# Mutating a nanobody against a minor capsid protein

Target, the minor capsid protein: MQWKPIIVTVKQDSGEEDALGNPIYSKVDIDTFNGRFTEYNQTDFAMLGYDTYSDSRKLLIPNFNRELYDNVVSFTVEGKVYNVDMYKDLTKYGLFYITRYRK

Starting nanobody, numbered sequentially along its chain: QVQLQESGGGLVQAGGSLRLSCAASGSLSGWRLMGWYRQAPGKEREFVAGISSKGITVYADSVKGRFTISRDNAKNTVYLQMNSLKPEDTAVYYCAVTLLTRGRGGNYRYRMKDYWGQGTQVTVSS

Co-folded model of the target and the binder:
Amino acid sequence: MQWKPIIVTVKQDSGEEDALGNPIYSKVDIDTFNGRFTEYNQTDFAMLGYDTYSDSRKLLIPNFNRELYDNVVSFTVEGKVYNVDMYKDLTKYGLFYITRYRK
Amino acid sequence: QVQLQESGGGLVQAGGSLRLSCAASGSLSGWRLMGWYRQAPGKEREFVAGISSKGITVYADSVKGRFTISRDNAKNTVYLQMNSLKPEDTAVYYCAVTLLTRGRGGNYRYRMKDYWGQGTQVTVSS
């Protein structure tokens, strides 16, 4: 798999609240990085499962700001949006488990 | 915070059997996968067998039909029954667990972390 341009989308506190007083979060694109897809292996499928109506992959991306990892909502790769399920912090790289659902 | 203790390794003749055990202490809240990896001298560590929190078992192709993983949920212990052992199975066997842990930041727990035992030697003589 080749390295591809990646737009990282994080959630941020908007400063607003809903009618119940809960914080409203906004989504913000923070930077563009290069990332590389890898496929789920058999242990990934056993641990996380798969859905025949979804495209689940791993994305290896160089660290941008490790403090933001818990706030990453999605990655956009070649115009396709993949939502973050989980991640591992591998020091030099973030390894993100991501899913794109079809209609 | 999770500690894993392997036991049951040893020396066995080819064609023989061994049963490995891995007992976990500490909290397994959020565990997703528990199982075994092995590393032979001069080789990279490789996956052997695992069982997920959903009860799904997986095996490396090289051990399918010979090894069986099982888990005692009440004791937080996994077992690897190794039958029809071959010299190629000689390695240090490591127990591992993958947990979904608390992240920082404040919203959701997306972080996974792997915990490893110290390893137990399995030697299969020809």

All structures and effects on binding described here were computed, not measured.

## 1. W31I, G103S, R109I and Y110L

In the starting nanobody, W31 and R109 had no stable contact, G103 grazed target D70, and Y110 formed a backbone hydrogen bond with target Y87. The mutant was superior by the score and became the template.

I109 now nestled against target D70, V84, M86 and Y87, and S103 rested on D70. L110 kept the backbone bond, although binder Y59 lost its bond to target Q42. Covering a largely hydrophobic strand with isoleucine probably helped, but no mutation was tested alone.

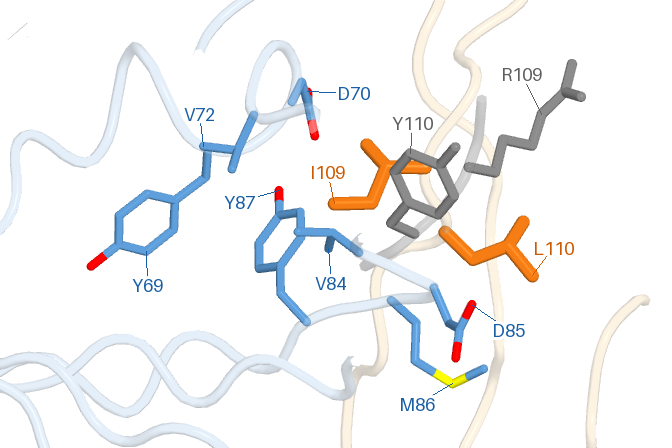
R109I and Y110L near target V84, M86 and Y87, with the old binder laid onto the new pose, old side chains gray, new ones orange and target residues blue. Dashes in these pictures mark polar contacts in a single prediction; the text counts only contacts that most of the models share.

## 2. R111F

Binder R111 formed a salt bridge with target D70 and leaned on target Y87. Phenylalanine proved inferior by the score, so arginine stayed. The ring still touched Y87 but could not pair with the acidic D70, which may explain the loss.

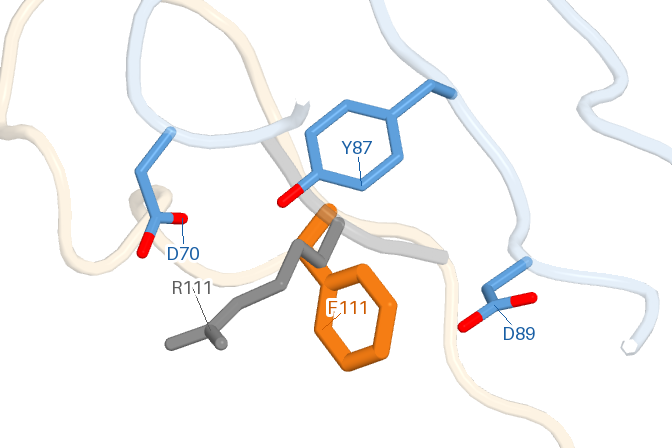
R111F beside target D70, Y87 and D89.

## 3. L110Q

In CDR3, L110 was bonded to target Y87, backbone to backbone. The score was essentially unchanged, and leucine was kept. Q110 bonded to the backbones of target D85 and Y87, suggesting that this position worked mainly through its main chain.

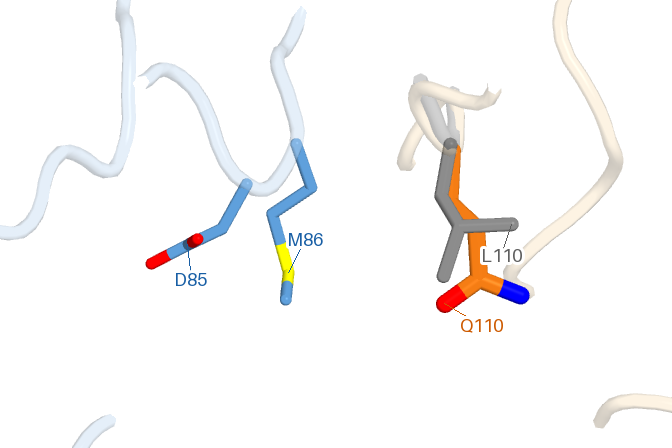
L110Q beside target D85 and M86.

## 4. L33Q, V58H, R111S and M112V

Binder L33 touched target T43, V58 lay against target Q42, T43 and A46, and R111 engaged target D70 and Y87. Binder M112 sat among target M47, M86, Y87, K88 and Y97, with a backbone bond to Y87.

By the score, this mutant was far inferior, and it was discarded. It could not be placed reliably on the target, so its contacts were unknown. Disturbing the helix and strand contacts together may have been too much.

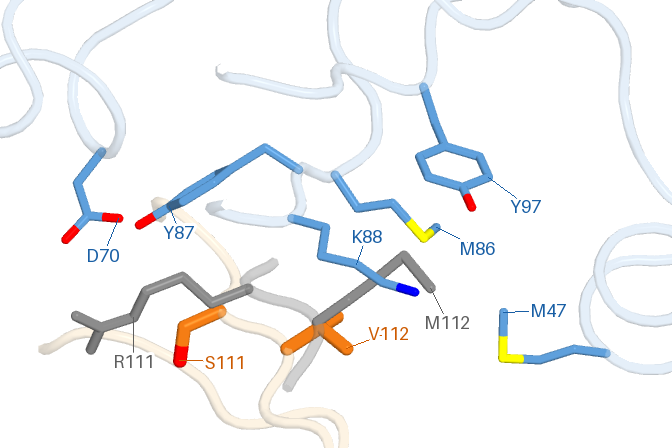
M112V and R111S, laid onto the template's pose, near target M47, D70, Y87 and Y97.

## 5. S52Y and M112V

S52 in CDR2 hydrogen-bonded to the backbone of target A46, while binder M112 spanned target M47 and the strand around Y87. The pair was far inferior by the score and was dropped.

Again, no dependable pose emerged. The shared M112V was a suspect, since short, branched valine lacks methionine's reach, but a bulky tyrosine could also have crowded the helix.

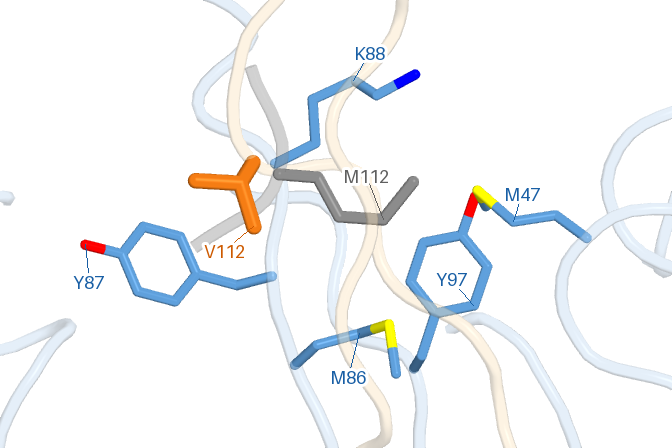
M112V, laid onto the template's pose, among target M47, M86, Y87, K88 and Y97.

## 6. Y108N and I109L

Binder Y108 had no lasting contact, whereas I109 touched target D70, V84, M86 and Y87. The mutant scored about level with the template, which was retained. N108 brushed target D85, and L109 covered target V84 through Y87. Either aliphatic side chain seemed to suit this patch.

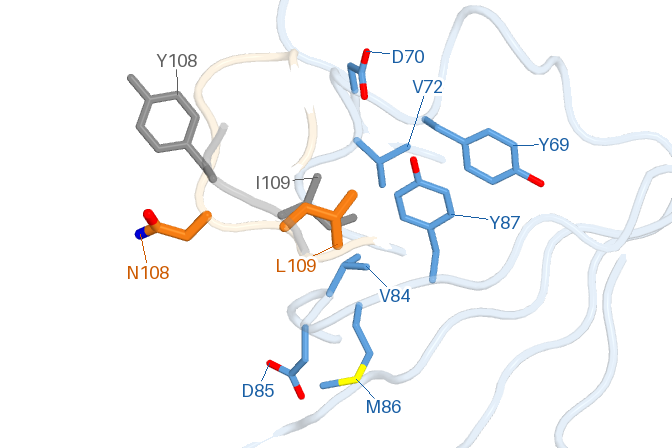
Y108N and I109L near target D70, V84, D85, M86 and Y87.

## 7. S103K

S103 in CDR3 rested against target D70. Lysine was inferior by the score and was not adopted.

Yet K103 added a salt bridge to D70, binder Y59 regained its bond to target Q42, and I109 reached target V72. These contacts did not explain the result. In general, an exposed salt bridge may not repay the cost of desolvating and ordering a flexible side chain.

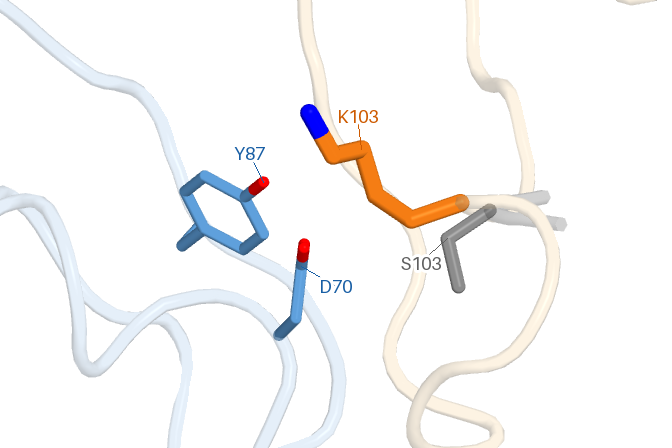
S103K beside target D70 and Y87.

## 8. R32A

R32 in CDR1 lay against target M47. With alanine, the mutant was superior by the score and became the template. A32 still touched M47, so the long side chain was apparently dispensable. Removing a flexible, charged group beside a nonpolar methionine may have made the contact less costly.

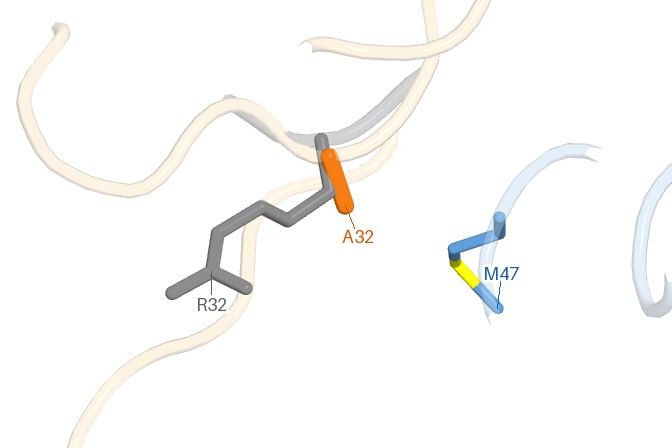
R32A beside target M47.

## 9. V58I and Y59F

In CDR2, V58 contacted target Q42, T43 and A46, and Y59 skimmed Q42. The score hardly moved, and neither mutation was kept. Contacts were also unchanged, suggesting that the helix had little use for the added carbon or the removed hydroxyl.

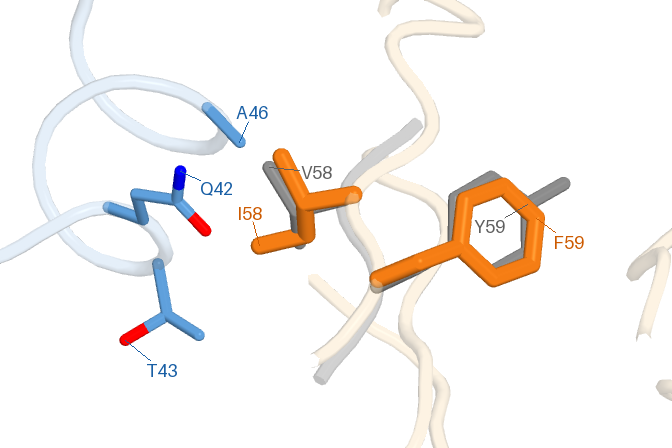
V58I and Y59F beside target Q42, T43 and A46.

## 10. L33V, I56V, N107Y and R111H

Binder L33, I56 and R111 touched target T43, A46 and Y87, respectively. N107 hydrogen-bonded to the backbones of target Y69, D70 and V72 and lay against D70 and N71. The combination was inferior by the score, leaving the template in place.

Both valines kept their partners, H111 added a hydrogen bond to target Y87, and I109 reached target V72. Y107, however, lost the backbone bonds and moved to target K11 and V73. Losing a small amide suited to that loop was a plausible cause, though not an isolated one.

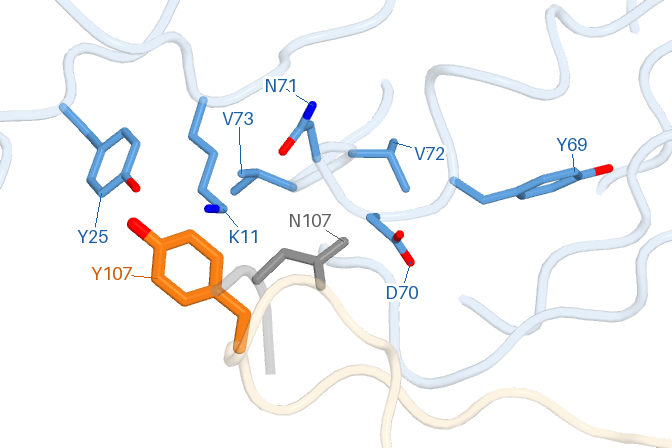
N107Y near target K11, Y69, D70, N71, V72 and V73.

## 11. T57L and R102P

Neither T57 in CDR2 nor R102 in CDR3 made a persistent contact with the target. This mutant was superior by the score, and both mutations were carried forward.

The new residues made no persistent contact either. Elsewhere, binder K54 bonded to the backbone of target L48, and L33 gained a contact with target M47 while M112 lost one. The benefit may have been indirect, perhaps through proline stiffening CDR3 or leucine adjusting CDR2, but their contributions could not be separated.

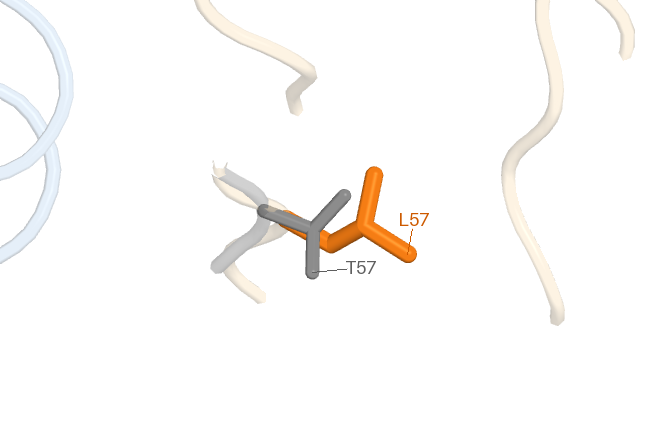
T57L, with no target residue close enough to be drawn.

## 12. S52N and K54R

Binder S52 and K54 hydrogen-bonded to the backbones of target A46 and L48, respectively. Replacing them gave a mutant inferior by the score, and it was set aside.

N52 kept its bond and touched target M47, but R54 found no stable partner. Binder L33 and F47 left target T43, and I56 left A46. New contacts, including a bond from binder Y37 to T43, apparently did not compensate. The larger side chains may have shifted how the helix was seated.

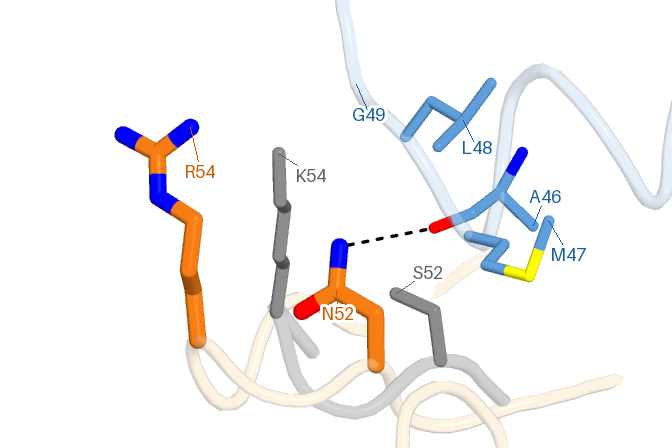
S52N and K54R beside target A46, M47, L48 and G49.

## 13. M112D

Binder M112 now lay against target M86, K88 and Y97 and retained its backbone bond to Y87. By the score, aspartate was inferior, so methionine remained.

D112 formed a salt bridge with K88 but gave up the packing and the backbone bond. Binder N107, I109 and L110 also lost contacts with target D70, V84 and D85, respectively. A short, charged side chain seemed a poor substitute for nonpolar bulk, even with an opposite charge nearby.

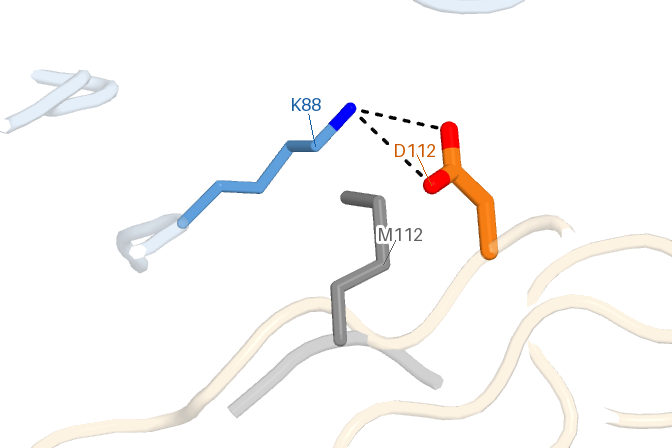
M112D beside target K88, with the old binder laid onto the new pose.

## 14. L100A, S103A, N107G and I109N

Binder L100 touched target M86, S103 grazed target D70 and Y87, and N107 bonded to the backbones of target D70 and V72. I109 covered target V72, V84, M86 and Y87. The result was far inferior by the score and was rejected.

A100 still touched M86 and A103 met D70, but G107 lost the hydrogen bonds. N109 bonded to the backbones of target Y69 and V72 while losing M86. Reduced hydrophobic cover and a looser loop probably contributed, in unknown shares.

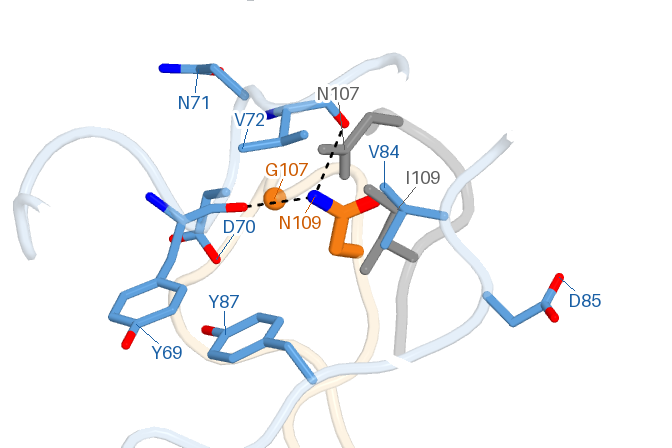
I109N and N107G near target Y69, D70, V72, V84 and Y87.

## 15. K54S and V58T

Binder K54 bonded to the backbone of target L48, and V58 touched target Q42 and A46. The mutant was comparable by the score, and the template stood.

S54 lost the bond, and T58 kept only A46. Binder S52 also let go of A46, while L33 and F47 gained contact with it and binder Y37 bonded to target T43. These exchanges may have balanced out, so the K54 bond did not appear essential.

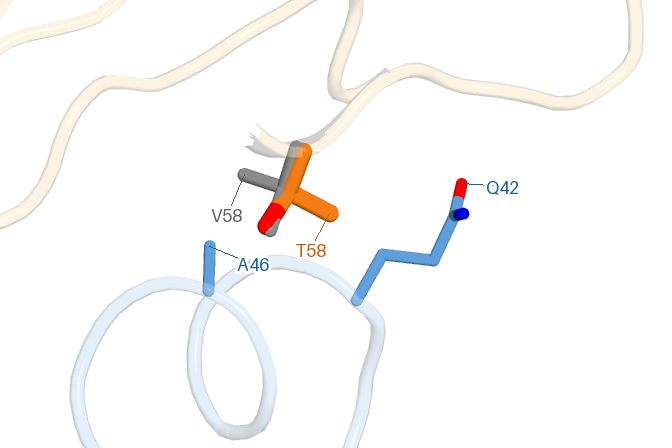
V58T beside target Q42 and A46, with the old binder laid onto the new pose.

## 16. R104H

R104 in CDR3 made only glancing contact with target D70. Histidine left the score about the same and was not retained. It too merely brushed D70, consistent with a peripheral position.

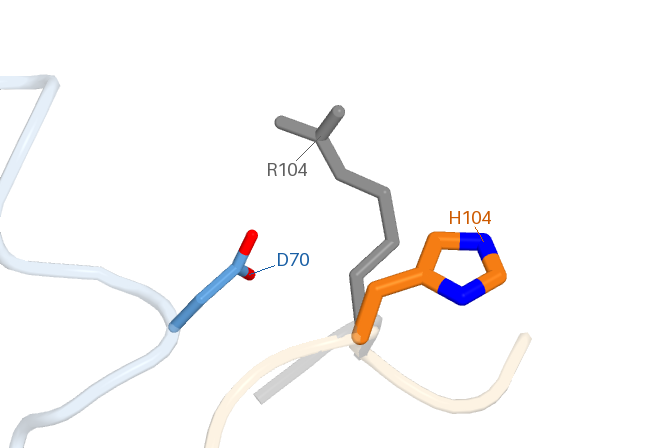
R104H beside target D70.

## What the target wants from a binder

The best design was mutant 11, carrying W31I, R32A, T57L, R102P, G103S, R109I and Y110L. It was far superior to the start by the score, and its interface was predicted with confidence.

Its sequence: QVQLQESGGGLVQAGGSLRLSCAASGSLSGIALMGWYRQAPGKEREFVAGISSKGILVYADSVKGRFTISRDNAKNTVYLQMNSLKPEDTAVYYCAVTLLTPSRGGNYILRMKDYWGQGTQVTVSS

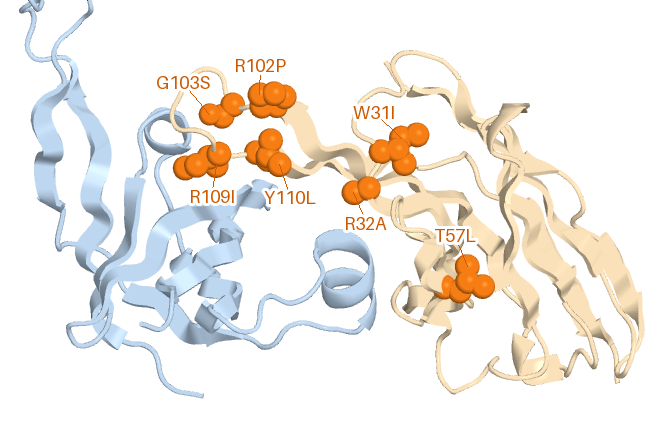
The final complex, with the target pale blue, the binder pale orange and side chains that differ from the start as orange spheres.

The predictions favored a CDR3 whose backbone at 110 and 112 paired with the target strand at D85 and Y87. Around that pairing, they favored isoleucine or leucine at 109, methionine at 112, arginine at 111 beside target Y87, and asparagine at 107 for the target backbone at D70 and V72. Binder L100 covered target M86, and D114, never varied, formed a salt bridge with target K88.

Against the target helix from Q42 to L48, they favored alanine over arginine at 32, a small serine at 52, and nonpolar residues at 33, 47 and 56, though only position 32 was tested alone. Binder positions 58, 104, 108 and 110 tolerated some change.

The predictions disfavored aspartate at 112 and lysine at 103 despite their salt bridges, as well as phenylalanine at 111. Less certainly, since these came in combinations, they argued against valine at 112, a polar residue at 109, enlarging 52 or replacing N107.